# Shaping a nanobody against ribosomal protein bL20

The target is large ribosomal subunit protein bL20 from Mycolicibacterium smegmatis.

Target sequence: MARVKRALNAQKKRRTVLKASKGYRGQRSRLYRKAKEQQLHSLTYAYRDRRARKGEFRKLWISRINAAARANDITYNRLIQGLKAAGVEVDRKNLAELAVSDPAAFTALVDVARAALPEDVNAPSGEAA

Starting nanobody, numbered sequentially along the chain: QVQLQESGGGLVQPGGSLRLSCAASGYTSSDAVTNWVRQAPGEGREWVSGIRVGDGKTYYADSVKGRFTIARDNVKNTLYLLMDSLKSDDTAVYYCARIDMYYDSSRIEVYWGQGTQVTVSS

The predicted pose of the binder on its target:
């Protein structure tokens, strides 16, 4: 019985592509049922991916605020704490945008936050309190 | 739009006093921080003092504590900086800056005045 190596390779490739690719179609009726079930799971995964991308944008905003805060000799956590103590509402997106669009105003907010903090809040011995 | 106009700058001898004013016109938020920021020749901007509109709490840079007093007249919508015991290091253009917060949108809006020159020299 002659073995067709080319057909074997094509079958392996299709199975691998089906497991790795979402565009795979119509190989077997059992795979059709699996593909429809995985389409429903794929919609769930797409929702999770959008939420993960919101988290990536928040990390970007915090990274921008952190860089701008370091340029003003203050840590991110002290900036947020100081703004709260001064009663300034904190929105990471808008604060990050301010740091880029008007650095002088961002610096004024940093200095208000710094002035609102107790002098020893950043002391190493006070961290556990 | 909010418009800010500073006044009260001038030439003064060391140890002298000045009062700066910043008149605000246009629509303003009740939730704001208004500030004095100065810029000496060839230097970056330095925050001097701030006041929170809502509760009237005041904040000062260490370099001006005990010498400067920030105040606000809510009726006139005018910010003041009372400067005493002036030094040559206080020579700068003084700007007022209003930072408005809008709780319902979490929006921050910033307004700057044109500045007023303060010169402390003998």
């Amino acid at each position: 019985m002659a073995r067709v190596k080319r057909a074997l390779n094509a079958q392996k490739k299709r199975r691998t592509v089906l497991k790795a690719s979402k565009g795979y179609r119509g190989q077997r009726s059992r795979l059709y049922r699996k593909a429809k079930e995985q389409q429903l799971h794929s919609l769930t995964y797409a929702y999770r991916d959008r939420r993960a991308r919101k988290g990536e944008f928040r990390k970007l905003w915090i990274s921008r605020i952190n860089a701008a805060a370091r340029a003003n000799d203050i840590t991110y956590n002290r900036l947020i704490q100081g703004l709260k103590a001064a009663g300034v509402e904190v929105d990471r997106k808008n604060l990050a945008e301010l740091a880029v669009s008007d650095p002088a105003a961002f610096t004024a907010l940093v200095d208000v936050a710094r002035a609102a903090l107790p002098e020893d809040v950043n002391a190493p011995s006070g961290e556990a309190a | 739009q909010v418009q800010l106009q500073e006044s009260g700058g001038g030439l003064v001898q060391p140890g002298g006093s000045l009062r700066l004013s910043c008149a605000a016109s246009g629509y303003t938020s009740s939730d704001a921080v208004t500030n004095w920021v100065r810029q000496a020749p060839g230097e970056g901007r330095e925050w001097v003092s701030g006041i929170r509109v809502g509760d009237g709490k005041t904040y000062y840079a260490d370099s001006v504590k005990g010498r400067f007093t920030i105040a606000r007249d809510n009726v006139k919508n005018t910010l003041y900086l009372l400067m005493d015991s002036l030094k040559s290091d206080d020579t700068a253009v003084y700007y007022c800056a209003r930072i408005d917060m809008y709780y319902d949108s979490s929006r921050i809006e910033v307004y700057w005045g044109q500045g007023t020159q303060v010169t402390v020299s003998s």

All structures and binding effects described here are predicted by a model, not measured in experiments.

## CDR3 and target residues D91 and N94

Step 1. What does I99L/S106R do to the starting design, the first reference?

Prediction: It makes no clear difference, so the reference stays. Binder L99 meets target L109 as isoleucine does. Binder R106 loses serine's contact with target D91 but keeps the backbone hydrogen bond to target N94. The nanobody shifts, and its Y59 leaves target A86.

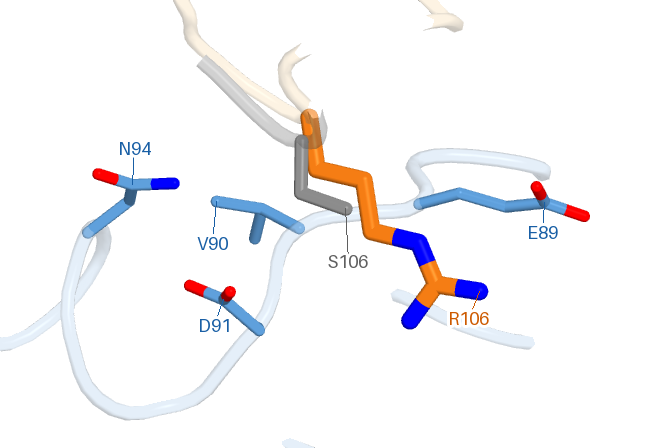
S106R with target E89, V90, D91 and N94; in the close-ups, the old side chain is gray, the new one orange and target residues blue. Each close-up shows one of several predicted models, with close polar atoms joined by dashes; the text counts only contacts that most of the models share.

Step 2. How does S106G fare?

Prediction: It comes out ahead and becomes the reference. Glycine gives up the contact with target D91, while the backbone hydrogen bond to target N94 remains. That bond needs no side chain, and glycine's flexibility may help CDR3 settle around it.

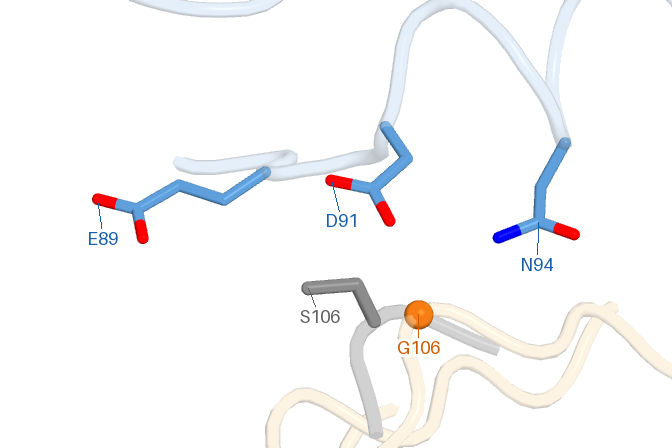
S106G with target E89, D91 and N94.

## CDR2 and the target surface around A86

Step 3. What follows from Y59N?

Prediction: The design is far less likely to bind, by the model, and is dropped. Binder Y59 lies against target A86, V112, A115 and A116 and hydrogen-bonds to the backbone of A86. With asparagine, the nanobody cannot be placed reliably. A small polar amide probably cannot cover this hydrophobic patch as a ring does.

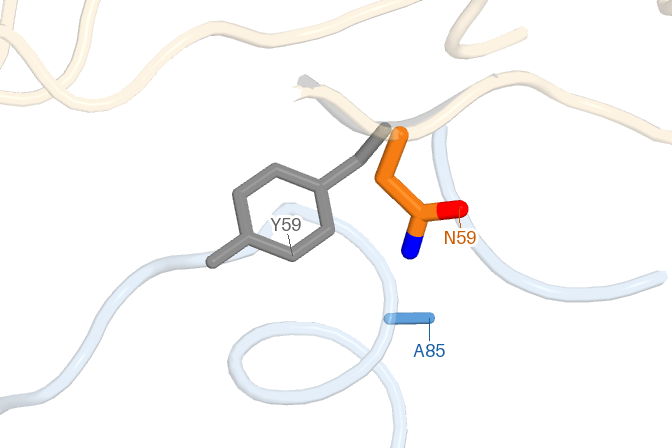
Y59N with target A85, the old binder laid onto the new pose.

Step 4. What about V33I/R52Y/V53T?

Prediction: The result is about level, and the reference stands. In CDR1, I33 rests against target V88 and L109, where valine only grazes the surface. Binder Y52 keeps arginine's hydrogen bond to the target backbone at G87, loses the one at A86 and adds contact with V88. Binder position 53 makes no lasting contact. Lost CDR3 contacts with target E89 and V90 may offset the gains.

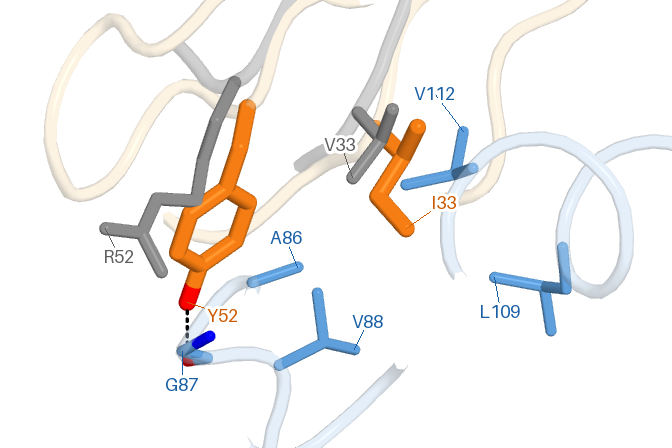
R52Y and V33I with target A86, G87, V88, L109 and V112.

Step 5. How does R52N/V53T compare?

Prediction: It falls far behind and is not kept. Binder R52 hydrogen-bonds to the target backbone at A86 and G87, but the mutant has no dependable placement from which to read new contacts. Neither mutation is tested alone here, so neither can take the blame.

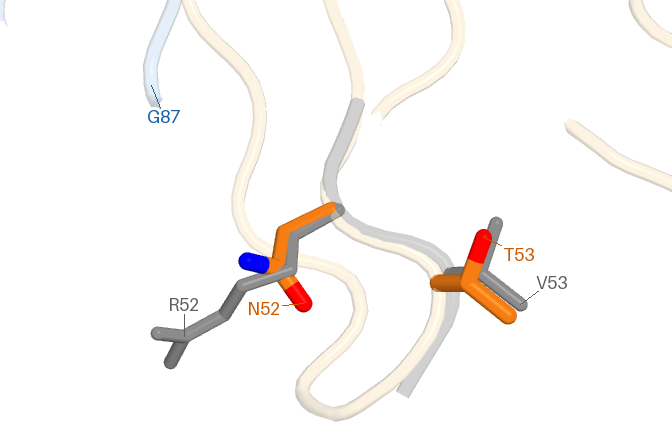
R52N and V53T with target G87, the old binder laid onto the new pose.

## CDR1 and CDR3 along the target loop

Step 6. What is the effect of S30D/V33I/G106S?

Prediction: Little changes, and the reference is retained. Binder position 30 has no stable contact, while I33 sits more closely against target V88 and V112. Binder S106 touches target V90 and D91 and keeps the backbone bond to N94. Against these gains, binder I99 loses target A105 and binder M101 loses target V90.

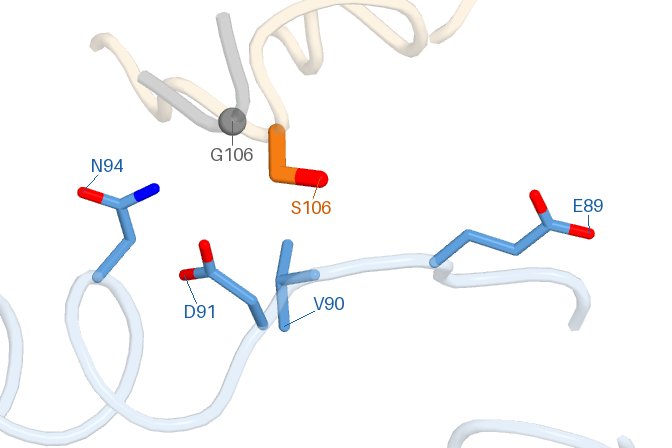
G106S with target E89, V90, D91 and N94.

Step 7. And S30D/T34M/G106S?

Prediction: This set is expected to hurt and is discarded. Binder positions 30 and 34 make no lasting contact before or after. The nanobody shifts, its S106 only brushes target N94 without the backbone bond, and framework W47 leaves target D111 and V112. These losses may explain the decline, but cannot be assigned to one mutation.

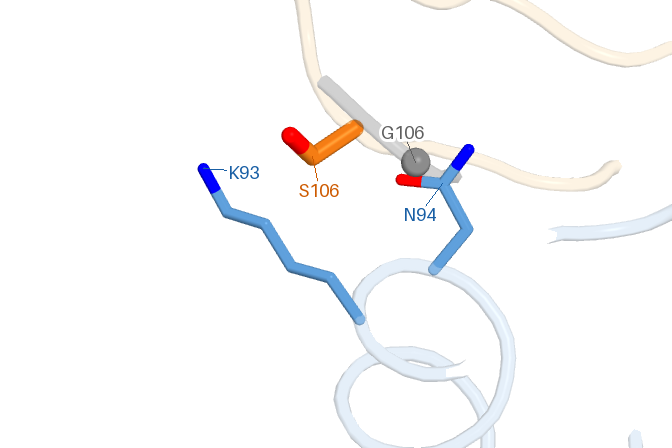
G106S with target K93 and N94, the old binder laid onto the new pose.

Step 8. What happens with N35F/M101Y?

Prediction: The pair comes out behind, leaving the reference in place. Binder F35 presses on target V112, which asparagine hardly reaches. Binder Y101 keeps target V90 but trades methionine's contact with V88 for E89, bonding to its backbone. The nanobody moves, and its W47 again leaves target D111 and V112. The added bulk may not fit the original arrangement.

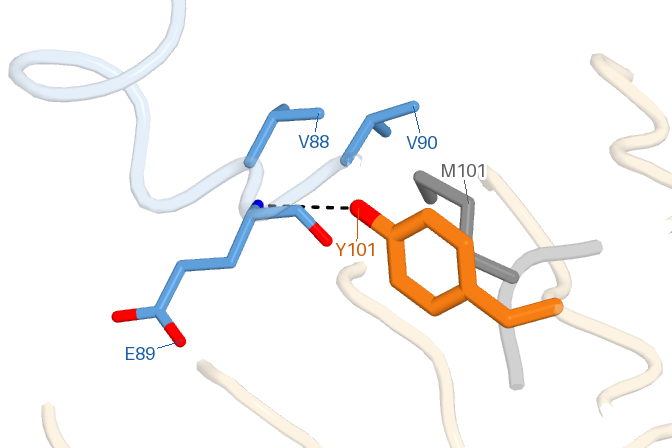
M101Y with target V88, E89 and V90.

## The CDRs around target V88 and V112

Step 9. How does V33I/K57R/E109F fare?

Prediction: By the model, this design is more likely to bind, and it becomes the reference. Binder I33 turns glancing contacts with target V88 and V112 into close ones. In CDR2, R57 bonds to the backbone of target A85 just as lysine does. CDR3 position 109 has no lasting contact in either form. This step alone cannot divide the credit.

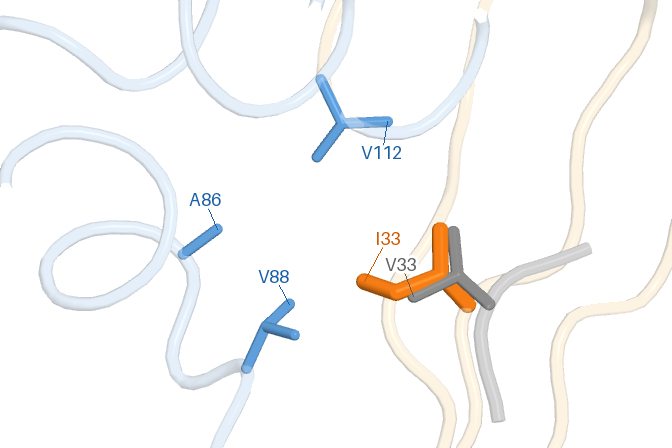
V33I with target A86, V88 and V112.

Step 10. What does the reversal I33V do?

Prediction: It is roughly neutral, and I33 stays. Valine draws back from target V88 and V112, while binder R57 picks up hydrogen bonds to target A86 and S125. The previous gain therefore seems to owe more to K57R, E109F or both than to isoleucine, although their contacts do not show why.

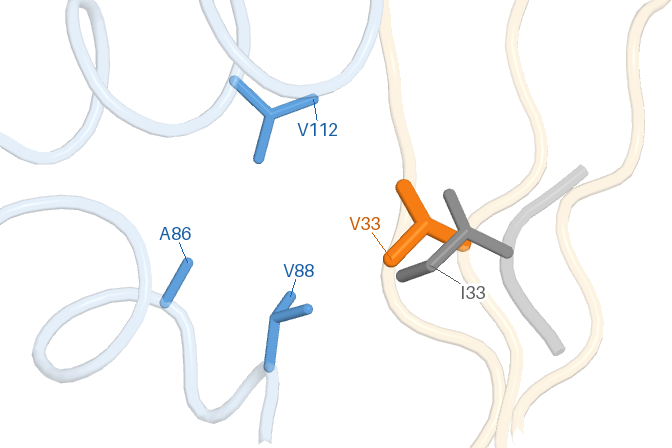
I33V with target A86, V88 and V112.

Step 11. What comes of Y59I/R107Q?

Prediction: It is expected to hurt badly and is dropped. Binder I59 keeps only target A86, losing tyrosine's reach to V112, A115 and A116. In CDR3, Q107 loses arginine's faint contact with target N94, and the whole nanobody shifts. Together with step 3, this points to the missing ring as the likelier cause, though R107Q may contribute.

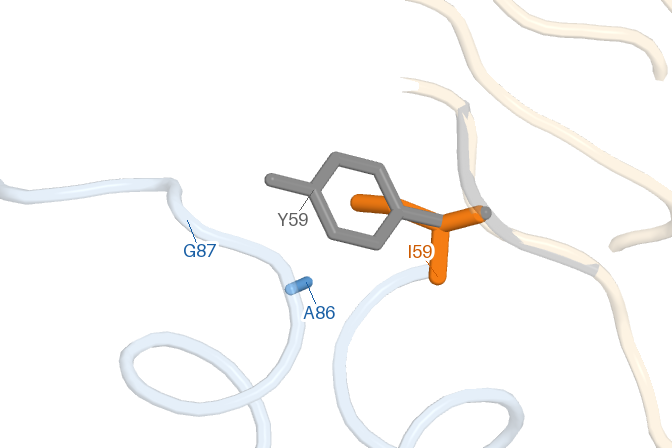
Y59I with target A86 and G87, the old binder laid onto the new pose.

Step 12. Where does R52M/Y59W/G106H land?

Prediction: It lands about even and is not adopted. Binder W59 covers the same target residues as tyrosine, suggesting that another aromatic ring can serve. Binder M52 touches target G87 and V88 but loses arginine's hydrogen bonds. Binder H106 keeps the backbone bond to target N94 and adds a hydrogen bond to D91, so gains and losses may cancel.

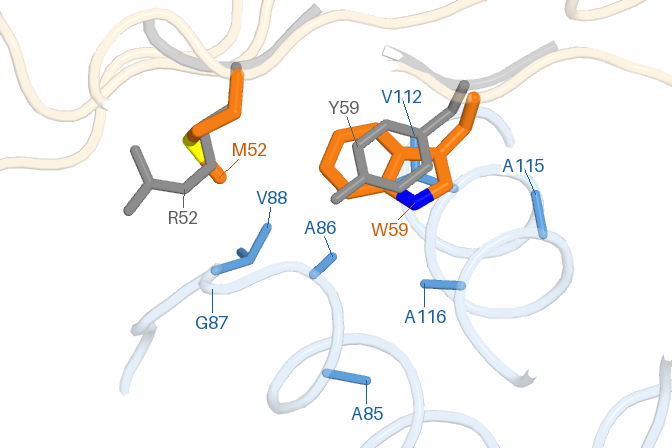
Y59W and R52M with target A85, A86, G87, V88, V112, A115 and A116.

## CDR2 and the target backbone at A86 and G87

Step 13. Does G54N change the picture?

Prediction: Not appreciably, so the reference holds. Neither residue at binder position 54 stays in contact with the target. New hydrogen bonds elsewhere, from binder R57 to target A86 and binder Y103 to target E89, bring no clear advantage.

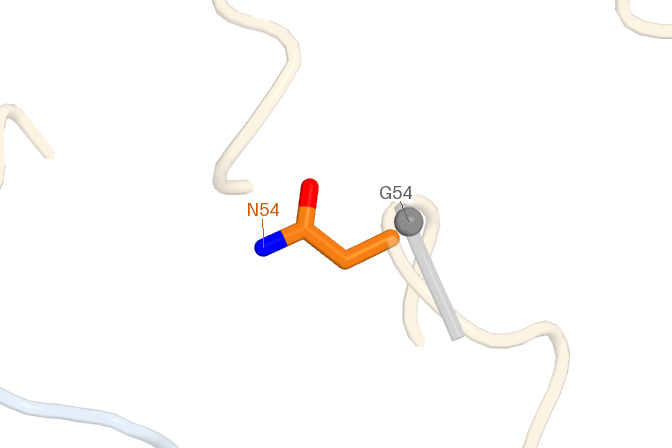
G54N, with no target residue close enough to be drawn.

Step 14. What does T34M/R52N do?

Prediction: The pair is expected to help and becomes the reference. Binder position 34 still has no stable contact. Binder N52 keeps the hydrogen bond to the backbone of target A86 but releases G87, whose backbone now bonds to binder Y103. The shorter side chain may make room for this CDR3 tyrosine. Both mutations appear in designs that fall behind (steps 5 and 7), so the surrounding sequence seems to matter.

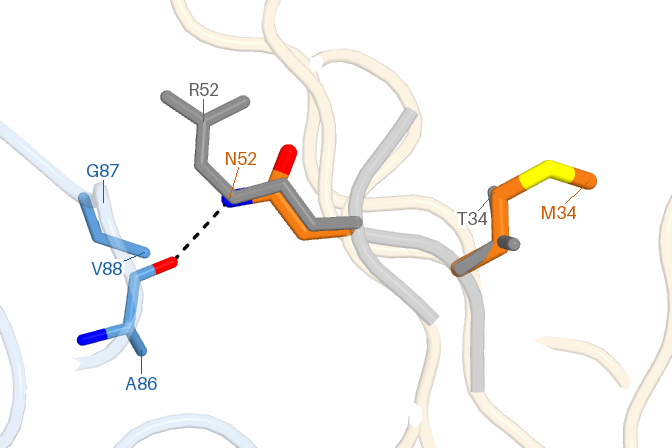
R52N and T34M with target A86, G87 and V88.

Step 15. What does the reversal N52R do?

Prediction: It comes out behind, so N52 stays. Arginine regains target G87, while binder Y103 loses its bond there and binder Y59 loses target A86. This single mutation shows that the model prefers asparagine in this background, perhaps because arginine competes with its neighbours for the same stretch of target.

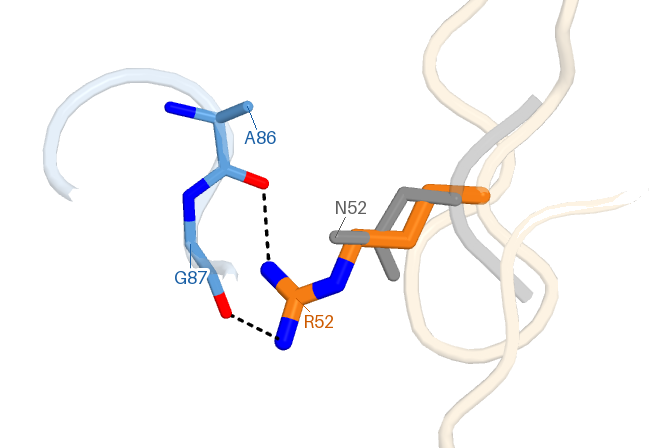
N52R with target A86 and G87.

## CDR1 and its neighbouring loops

Step 16. How does N35W/I99T/M101N fare?

Prediction: Binding is far less likely, by the model, and the set is discarded. In the reference, binder I99 rests on target A105 and L109, binder M101 on target V88 and V90, and binder N35 skims target A108 and V112. The mutant has no reliable placement. Polar side chains may suit these hydrophobic partners poorly, and tryptophan may crowd the interface, but the effects are not separated.

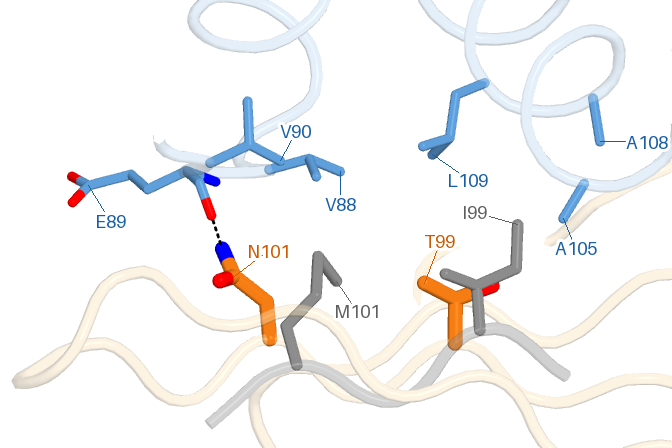
M101N and I99T with target V88, E89, V90, A105, A108 and L109.

Step 17. What does S30D do alone?

Prediction: The design stays about level and is not carried forward. Binder position 30 has no lasting target contact either way. Elsewhere, binder D62 nears the like-charged target E119 and binder R57 loses its bond to target A85, at no clear cost.

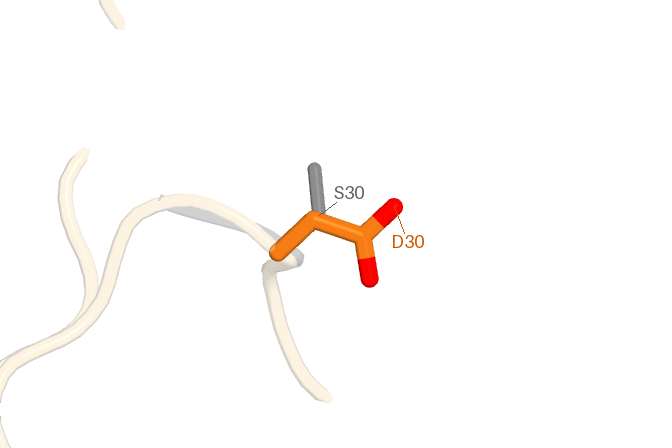
S30D, with no target residue close enough to be drawn.

Step 18. What about I33V/N52R?

Prediction: It falls behind, and the reference remains. Binder V33 loosens the contact with target V88. Binder R52 bonds to the backbone of target G87 instead of A86, while binder Y103 loses its bond to target G87 and its packing against E89. Steps 10 and 15 suggest that N52R accounts for most of the decline.

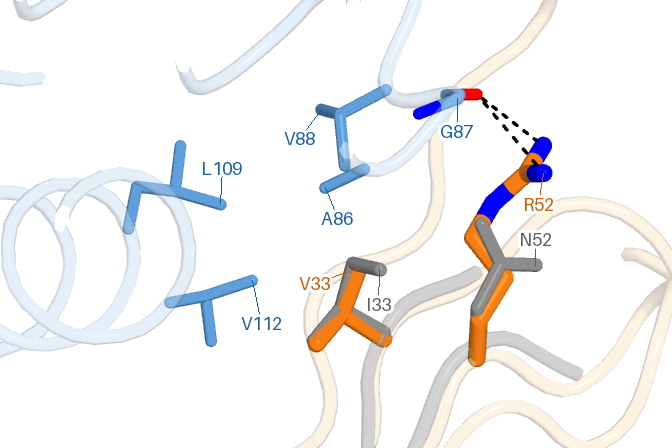
N52R and I33V with target A86, G87, V88, L109 and V112.

## The whole interface

The best design is the reference from step 14, carrying V33I/T34M/R52N/K57R/S106G/E109F. It comes out far ahead of the start in the prediction, with moderate confidence in its modelled interface.

Final sequence: QVQLQESGGGLVQPGGSLRLSCAASGYTSSDAIMNWVRQAPGEGREWVSGINVGDGRTYYADSVKGRFTIARDNVKNTLYLLMDSLKSDDTAVYYCARIDMYYDSGRIFVYWGQGTQVTVSS

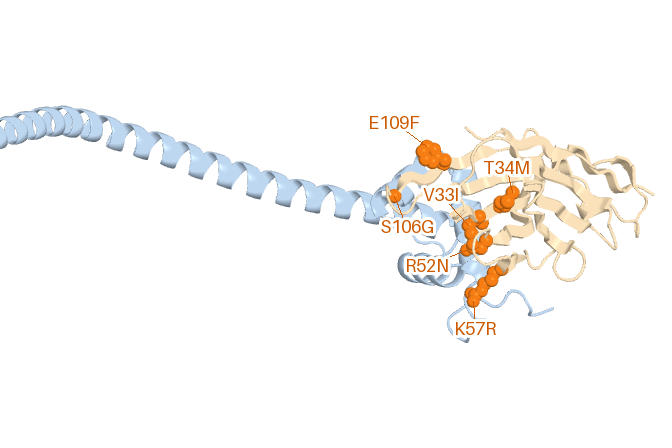
The final complex, with the target pale blue, the binder pale orange and side chains that differ from the start as orange spheres.

The predictions favor a binder that covers the target's alanine- and valine-rich surface with hydrophobic side chains. Binder position 59 calls for an aromatic ring spanning target A86, V112, A115 and A116: tyrosine, or possibly tryptophan. Binder I99 covers target A105 and L109, and binder M101 covers target V88 and V90. Framework W47 and W112 and CDR3 I108 and V110 extend the contact surface, though no step varies them.

Hydrogen bonds to the target backbone complete the fit: binder R57 to target A85, binder N52 to target A86, and binder Y103 to target G87 and E89. In the final background, asparagine is favored over arginine at binder position 52. Glycine is favored over serine at binder position 106, where the main chain bonds to target N94, while binder position 33 accepts valine or isoleucine.

Designs fare poorly in the predictions when they lose the ring at binder position 59, or pair a bulky aromatic at 35 with changes to the hydrophobic CDR3 contacts. The mutations tried at binder positions 30 and 54 offer no clear benefit.